# Side-chain substitutions at a nanobody interface with a papain-family peptidase domain

The nanobody covers a patch of β-strands and flanking loops on the Peptidase C1A papain C-terminal domain-containing protein from Heterotrichida. This surface mixes hydrophobic side chains with serines, amides and an aspartate. All structures and binding changes described here are computed from modelled interfaces, not measured.

Target sequence: MIANGLTSDKLYPYMATEGTCKQGLVTSANMTSFNDVPPNDSSVLYLAVSKQPVSAAVDADPYIWQNYKGGVISRNCGTTLNHGVLIVGYNSISNPPYWIIKNSFGQSWGESGYIRLAVVQGEGVCGVQQQTSYPNIK

Starting nanobody: QVQLQESGGGLVQAGGSLRLSCAASGTTLIIYNLGWYRQAPGKERELVAGIAAGGLTIYADSVKSRFTISRDNAKNTVYLQMNSLKPEDTAVYYCAAKFVGGPRTPYWGQGTQVTVSS

The two are predicted to dock like this:
């Protein structure tokens, strides 16, 4: 389930430069299974989630995560990443806008196993916007 | 510091199964994207399977439906279950670990040999 609402396809490309060695030595193979999403940027993350589910990491230690029962969390969560989750969608027209996230604590936790975190600038609620990636299919 | 150690390789007849394990020390893998790669003699190292911190998986076409990647964060270990093995699966298998935003070069294990006899 993916909500509408990304309003711009403007994406600032992230450019990474690999070093090359003129001595003919082969560099270590890079891990190519996943593409990193630039961190701490809700606009770029919206674009990625609009195309496929996105793996993320969160701070799941706080009470507000552990005992989550429903609603949109917008504060009182830390940003020290210790748990992997899946961003499966968003609602960008609600107030506040929110990510829809599948957790792994079973269907009795939260909203049938899901949690909603408000979209904010920066690291994201519970740190959810810090370390995101999606499969490199091809 | 961070070290990855593969195990579970060996000689197996075609049609058989093996389970590879890769245990990490020096860090916890829970926020890492993990993968298995393989390299046959004279060939480039190729992706076999990957599993992201959030559970998304990817497989090479040549191993889909036969291989299953999984992770056990409590044991700090990633697994590759290899069923219906074929001689062309013969290779050295390596595990890899990288967290998002970290260095582009992942941590690599030392490799474990898998040999599938006809």
């Amino acid at each position: 389930m993916i909500a509408n609402g990304l309003t711009s396809d403007k994406l600032y490309p992230y450019m990474a430069t690999e070093g090359t060695c003129k001595q003919g030595l082969v560099t270590s193979a890079n891990m190519t299974s996943f593409n990193d999403v630039p961190p701490n940027d809700s606009s770029v993350l919206y674009l990625a989630v609009s195309k496929q589910p996105v793996s993320a990491a969160v701070d799941a230690d706080p009470y507000i995560w552990q005992n989550y029962k429903g609603g949109v969390i917008s504060r009182n969560c830390g940003t020290t990443l210790n748990h992997g989750v899946l961003i499966v969608g968003y609602n960008s027209i609600s107030n506040p806008p929110y990510w829809i996230i599948k957790n792994s604590f079973g269907q009795s936790w939260g909203e049938s196993g899901y949690i909603r975190l408000a979209v904010v600038q920066g690291e994201g609620v519970c740190g959810v916007q810090q370390q995101t990636s999606y499969p490199n299919i091809k | 510091q961070v070290q990855l150690q593969e195990s579970g390789g060996g000689l197996v007849q075609a049609g058989g199964s093996l389970r590879l394990s890769c245990a990490a020390s020096g860090t916890t893998l829970i926020i890492y994207n993990l993968g298995w790669y393989r390299q046959a003699p004279g060939k480039e190292r190729e992706l076999v399977a990957g599993i992201a911190a959030g559970g998304l998986t990817i497989y090479a076409d040549s191993v889909k439906s036969r291989f299953t990647i999984s992770r056990d964060n409590a044991k700090n270990t990633v697994y590759l279950q290899m069923n219906s093995l074929k001689p062309e699966d013969t290779a050295v298998y390596y595990c890899a670990a990288k967290f998002v935003g970290g260095p582009r070069t992942p941590y690599w294990g030392q490799g474990t040999q898998v040999t599938v006899s006809s």

Residues are numbered sequentially along each chain, not by an antibody scheme. Each variant is built on and compared with the reference, the best design up to that point. All substitutions are in the binder.

## 1. G50P

G50P, in CDR2, is predicted to be strongly deleterious. The glycine only grazes target F34, and the variant cannot be placed reliably on the target. Proline restricts the backbone and removes an amide hydrogen, which may distort the start of CDR2.

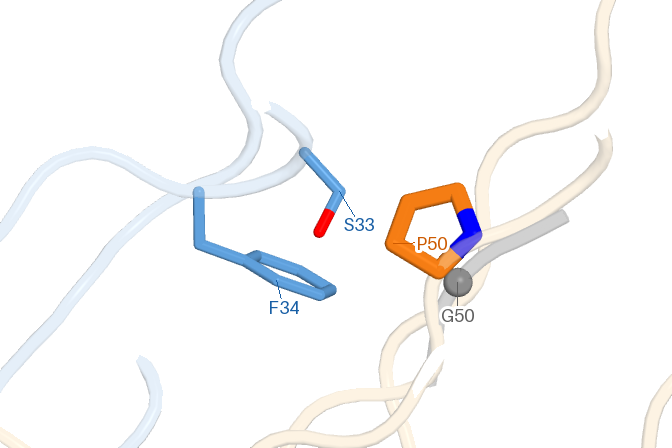
G50P overlaid on the reference pose near target S33 and F34, with the old side chain gray, the new one orange and target residues blue. The close-ups each come from a single predicted structure, whose polar contacts are dashed; the text follows the consensus of the predictions, so the two can differ.

## 2. G35K

The CDR1 substitution G35K underperforms badly in silico. Glycine makes marginal contact with target M31, whereas lysine yields no dependable complex. There is probably too little room here for a long, charged side chain.

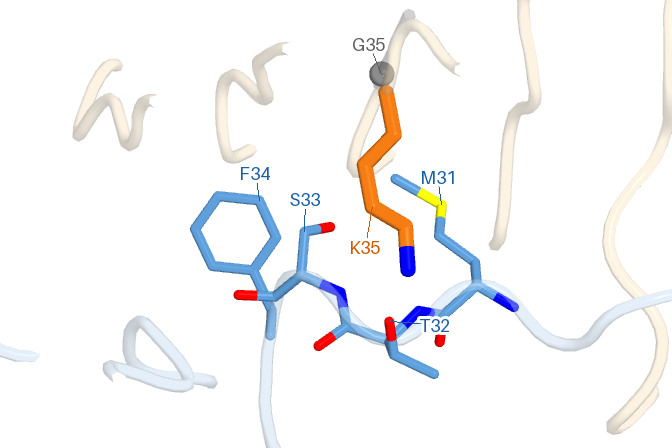
G35K overlaid on the reference pose, beside target M31, T32, S33 and F34.

## 3. L56G

With L56G in CDR2, the nanobody is a far poorer predicted binder. The leucine rests against target P53, V54, S55, L86 and P135, a largely nonpolar patch. Glycine has no side chain to cover it, which may explain why no convincing binding mode emerges.

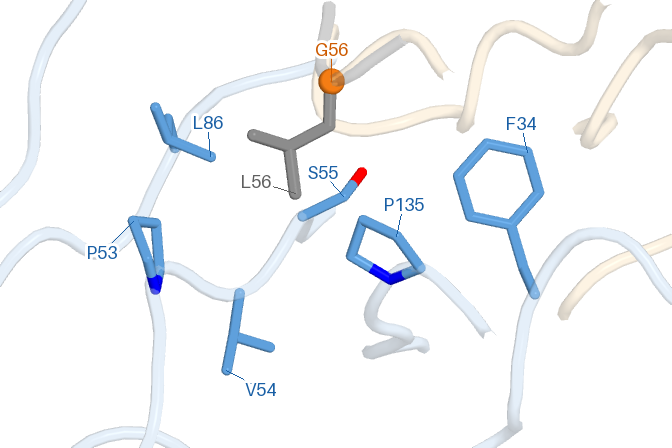
L56G superimposed on the reference pose, with target P53, V54, S55, L86 and P135.

## 4. R104F and T105L

The calculation heavily disfavors the CDR3 pair R104F and T105L. Both original residues skim target N30, and the arginine also brushes target M31. The variant's placement is uncertain, and such slight contacts do not explain the penalty or show which hydrophobic replacement causes it.

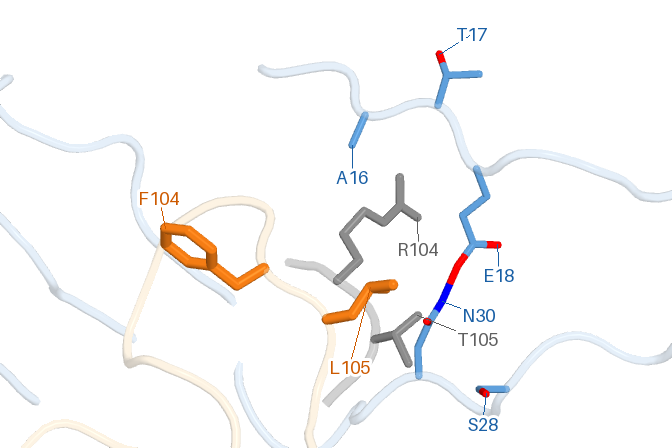
R104F and T105L overlaid on the reference pose, near target A16, T17, E18, S28 and N30.

## 5. P106I

The P106I variant is predicted to bind much worse. This CDR3 proline lies against target N30 and M31, and isoleucine gives no trustworthy arrangement. Both are nonpolar, so the ring's shape or backbone restraint may be what matters.

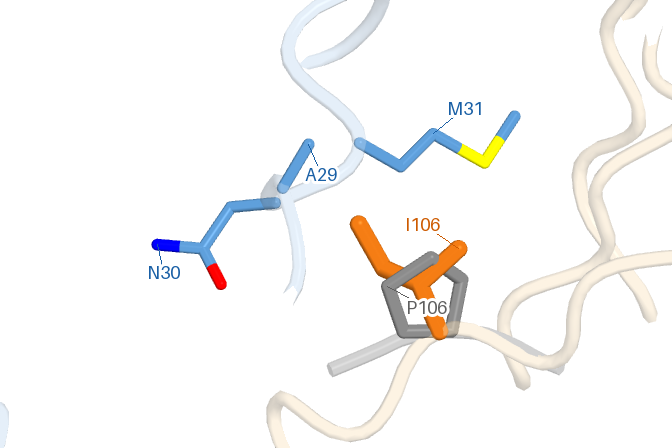
P106I superimposed on the reference pose, beside target A29, N30 and M31.

## 6. G54S

G54S, in CDR2, is predicted to be beneficial. Serine keeps the backbone hydrogen bond to target S55, adds a side-chain hydrogen bond to it, and fits against target S55, V85 and L86. A small hydroxyl group plausibly fills spare room while finding a polar partner.

The binder also shifts: its I58 now meets target F34, while its L56 leaves target P53 and V54. This variant becomes the reference.

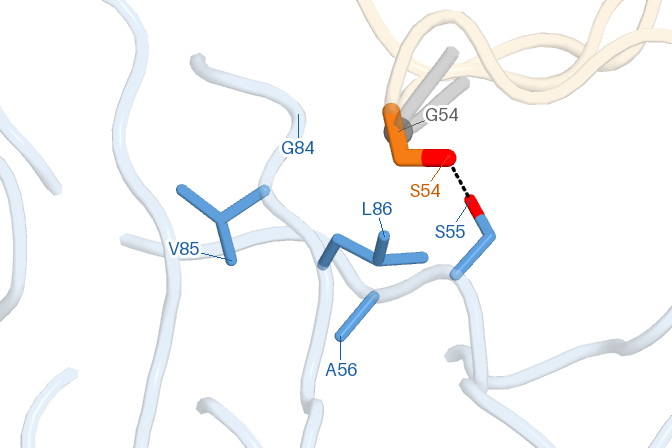
G54S with target S55, A56, G84, V85 and L86.

## 7. L56F

L56F underperforms the new reference by a wide margin in silico. The leucine contacts target L86 and P135, while the phenylalanine variant has no well-defined position. A larger, rigid ring may fit this patch poorly despite being hydrophobic.

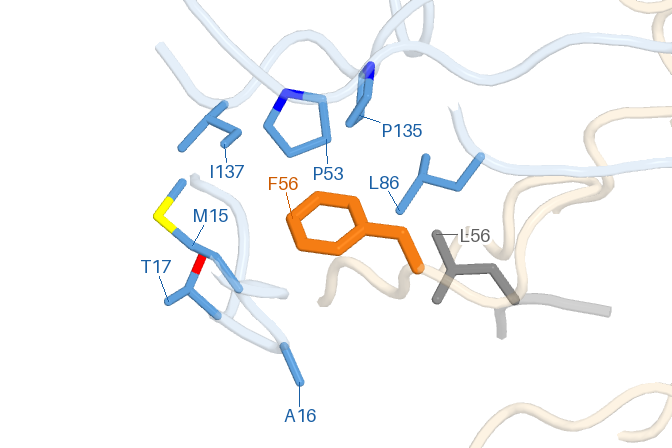
L56F among target M15, A16, P53, L86 and P135.

## 8. G50D and V100I

Combining G50D in CDR2 with V100I in CDR3 gives a much poorer predicted binder. In the reference, the glycine just reaches target F34 and the valine sits against target Q131, T132 and S133. No reliable complex results. A carboxylate near an aromatic ring could be costly, as could added bulk in CDR3, but the effects are not separated.

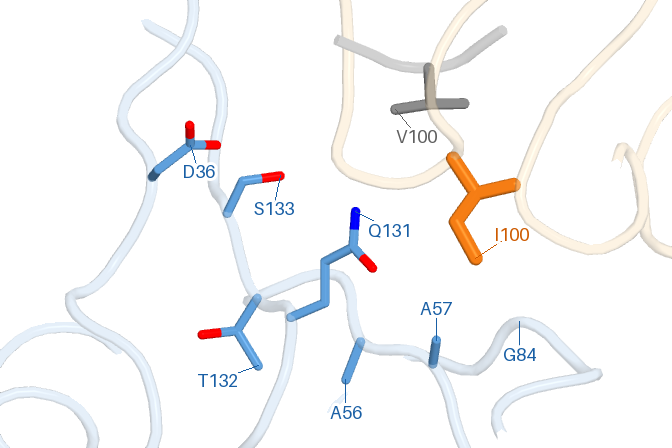
V100I with target D36, Q131, T132 and S133.

## 9. S54G and V100K

S54G together with V100K is strongly disfavored by the calculation. Back to glycine, binder position 54 retains only its backbone hydrogen bond to target S55. The lysine keeps the valine's contact with target Q131, trades target T132 and S133 for D36 and P39, and hydrogen-bonds to the target V37 backbone.

As the binder moves, its I31 gains a backbone hydrogen bond to target Q131, and its Y37 and E44 reach target V26 and T27, respectively. However, target D36 loses its salt bridge with binder K98 and its hydrogen bond with the binder G101 backbone. The losses appear to outweigh the new contacts.

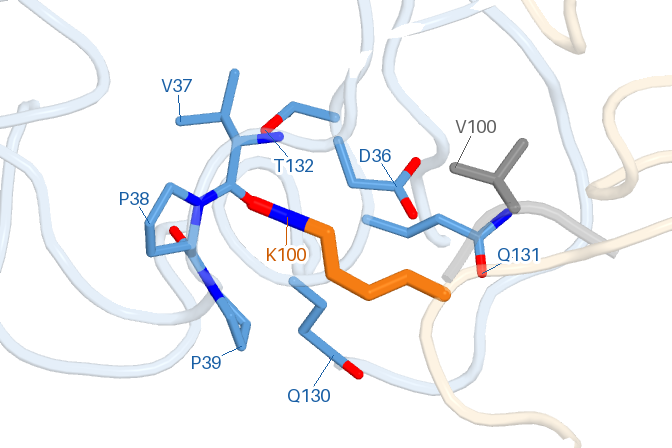
V100K with target D36, V37, P39 and Q131.

## 10. L56P and G101N

The variant carrying L56P and G101N is predicted to bind far worse, and its geometry is unresolved. Proline replaces the leucine covering target L86 and P135, and asparagine replaces the CDR3 glycine whose backbone bonds to target D36. Either could disturb the conformation of its loop.

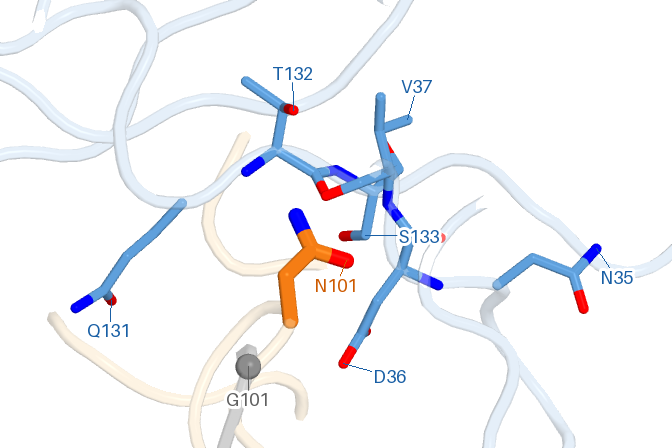
G101N overlaid on the reference pose, near target N35, D36, V37 and Q131.

## 11. I58M

A large deleterious effect is predicted for I58M in CDR2. The isoleucine leans on target F34, but the methionine variant cannot be positioned with confidence. A branched side chain may support that ring better than a flexible, linear one.

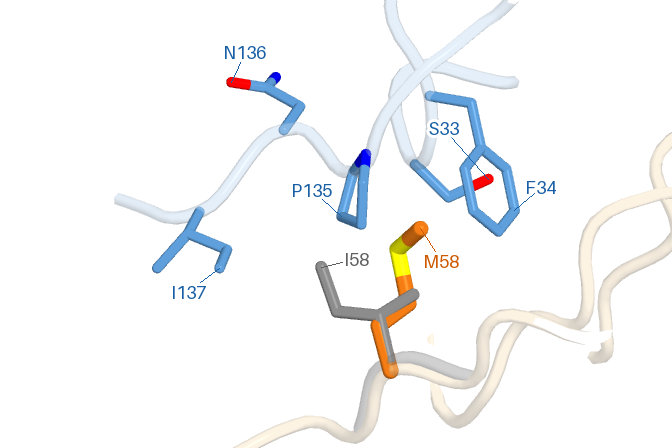
I58M superimposed on the reference pose, with target S33, F34 and P135.

## 12. V100E

V100E underperforms severely in silico. Valine lies along target Q131, T132 and S133, while glutamate produces no credible binding mode. Partial burial of a charge, or repulsion from nearby target D36, could be responsible.

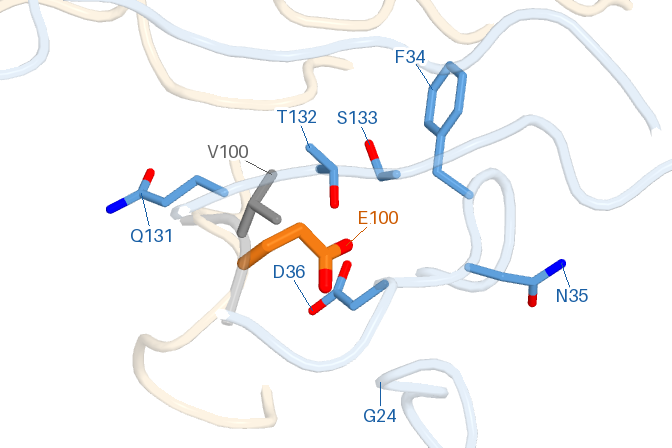
V100E overlaid on the reference pose, near target D36, Q131, T132 and S133.

## 13. I30V and V100P

The calculation favors I30V in CDR1 combined with V100P in CDR3. Both positions keep their partners: target N82 for the new valine, and target Q131, T132 and S133 for the proline. Elsewhere, binder L47 gains contact with target C21, and binder I58 with target T20 and C21.

Proline may steady CDR3 while staying compact and uncharged, although neither substitution can be credited alone. Both join G54S in the reference.

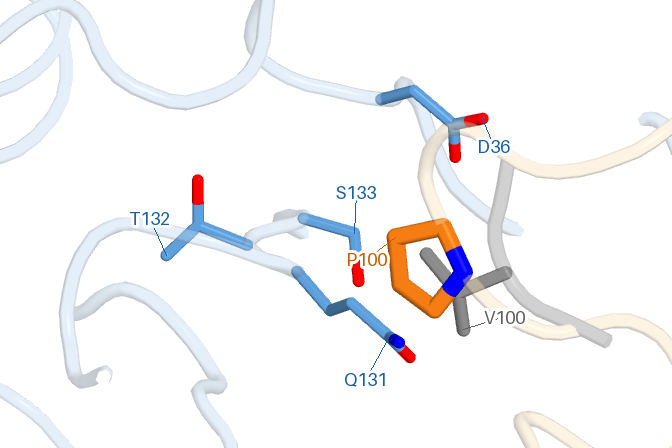
V100P with target D36, Q131, T132 and S133.

## 14. L56F

On this updated reference, L56F gives a poorer predicted binder. Phenylalanine retains target P135 but gives up target L86 and reaches target A16 and E18. The penalty is milder than in variant 7, yet both results suggest that the ring suits this patch less well than leucine.

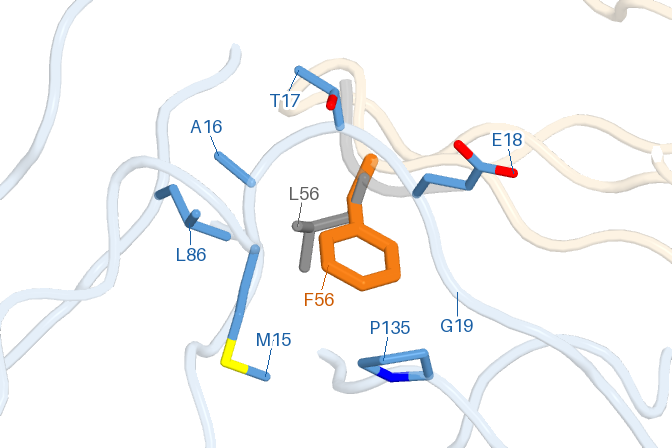
L56F with target A16, E18, L86 and P135.

## 15. V30L and A52H

Together, V30L in CDR1 and A52H in CDR2 are predicted to be highly deleterious. The valine adjoins target N82 and the alanine abuts target F34. With both enlarged, no dependable complex is found. Crowding is a plausible cause, though its site is unknown.

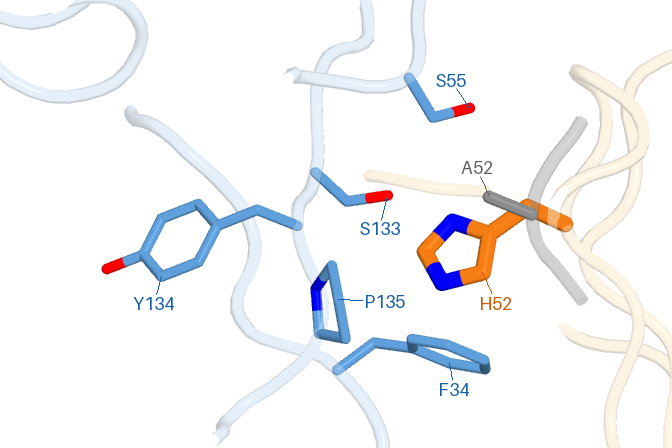
A52H overlaid on the reference pose, beside target F34, S55, S133 and P135.

## 16. I31T and L56M

The variant with I31T in CDR1 and L56M in CDR2 outperforms the reference in silico. Threonine preserves the isoleucine's contacts with target A57, L81 and N82. Methionine holds target L86 and P135 and adds target S55, while binder L47 and I58 lose their contacts in the target T20–C21 segment.

Methionine may adapt to the patch more readily than phenylalanine, and threonine may suit a partly polar site, but their contributions are not isolated. Both are retained.

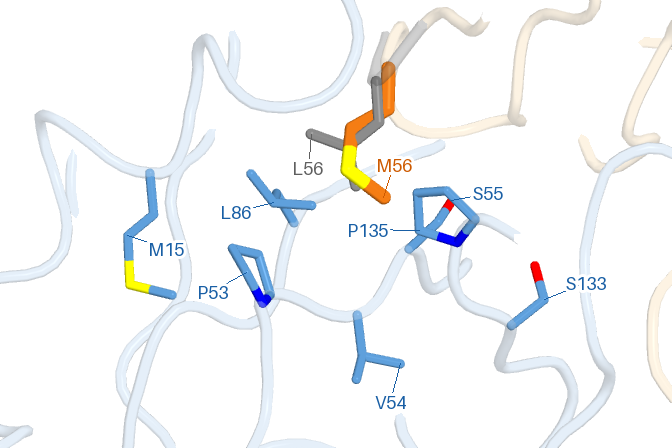
L56M with target S55, L86, S133 and P135.

## The resulting design

Variant 16 is the best overall. It carries I30V, I31T, G54S, L56M and V100P, and is predicted to bind far better than the starting nanobody, with a confidently modelled interface.

Final sequence: QVQLQESGGGLVQAGGSLRLSCAASGTTLVTYNLGWYRQAPGKERELVAGIAASGMTIYADSVKSRFTISRDNAKNTVYLQMNSLKPEDTAVYYCAAKFPGGPRTPYWGQGTQVTVSS

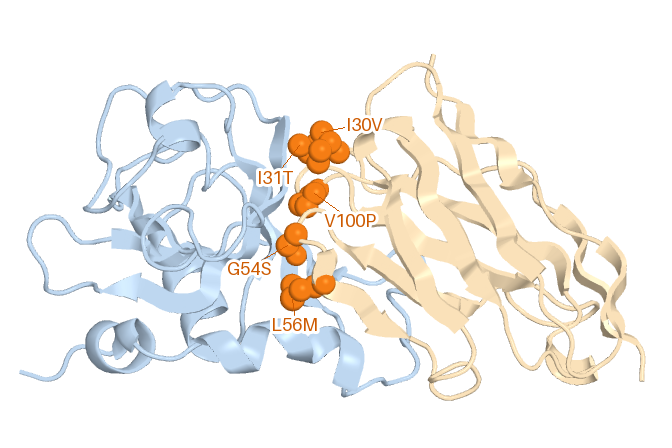
The whole final complex, with the target pale blue, the binder pale orange and side chains that differ from the start as orange spheres.

## What the predictions favor at this surface

In CDR2, the predictions favor a small hydrogen-bonding residue at binder position 54, where serine pairs with target S55. This is the only gain traced to a single substitution. Binder position 56 does best with a flexible, nonaromatic hydrophobic side chain against target L86 and P135. Target F34 is covered by binder A52 and N33, the latter also hydrogen-bonding to target S133.

In CDR3, the favored arrangement places a compact, uncharged residue such as proline at position 100, along target Q131–S133, and keeps binder K98 and G101 engaged with target D36. Binder P106 covers target M31. In CDR1, the modestly sized V30 and T31 meet the region around target N82, while framework Y37 and L47 engage target T32 and S33.

The calculations disfavor proline at binder position 50, lysine at 35, glycine or phenylalanine at 56, methionine at 58, glutamate at 100 and isoleucine at 106. Lysine at 100 and histidine at 52 are also suspect, though tested only in pairs. A marginal contact does not imply room for improvement: every variant altering binder G35, G50, R104 or T105 is predicted to bind much worse.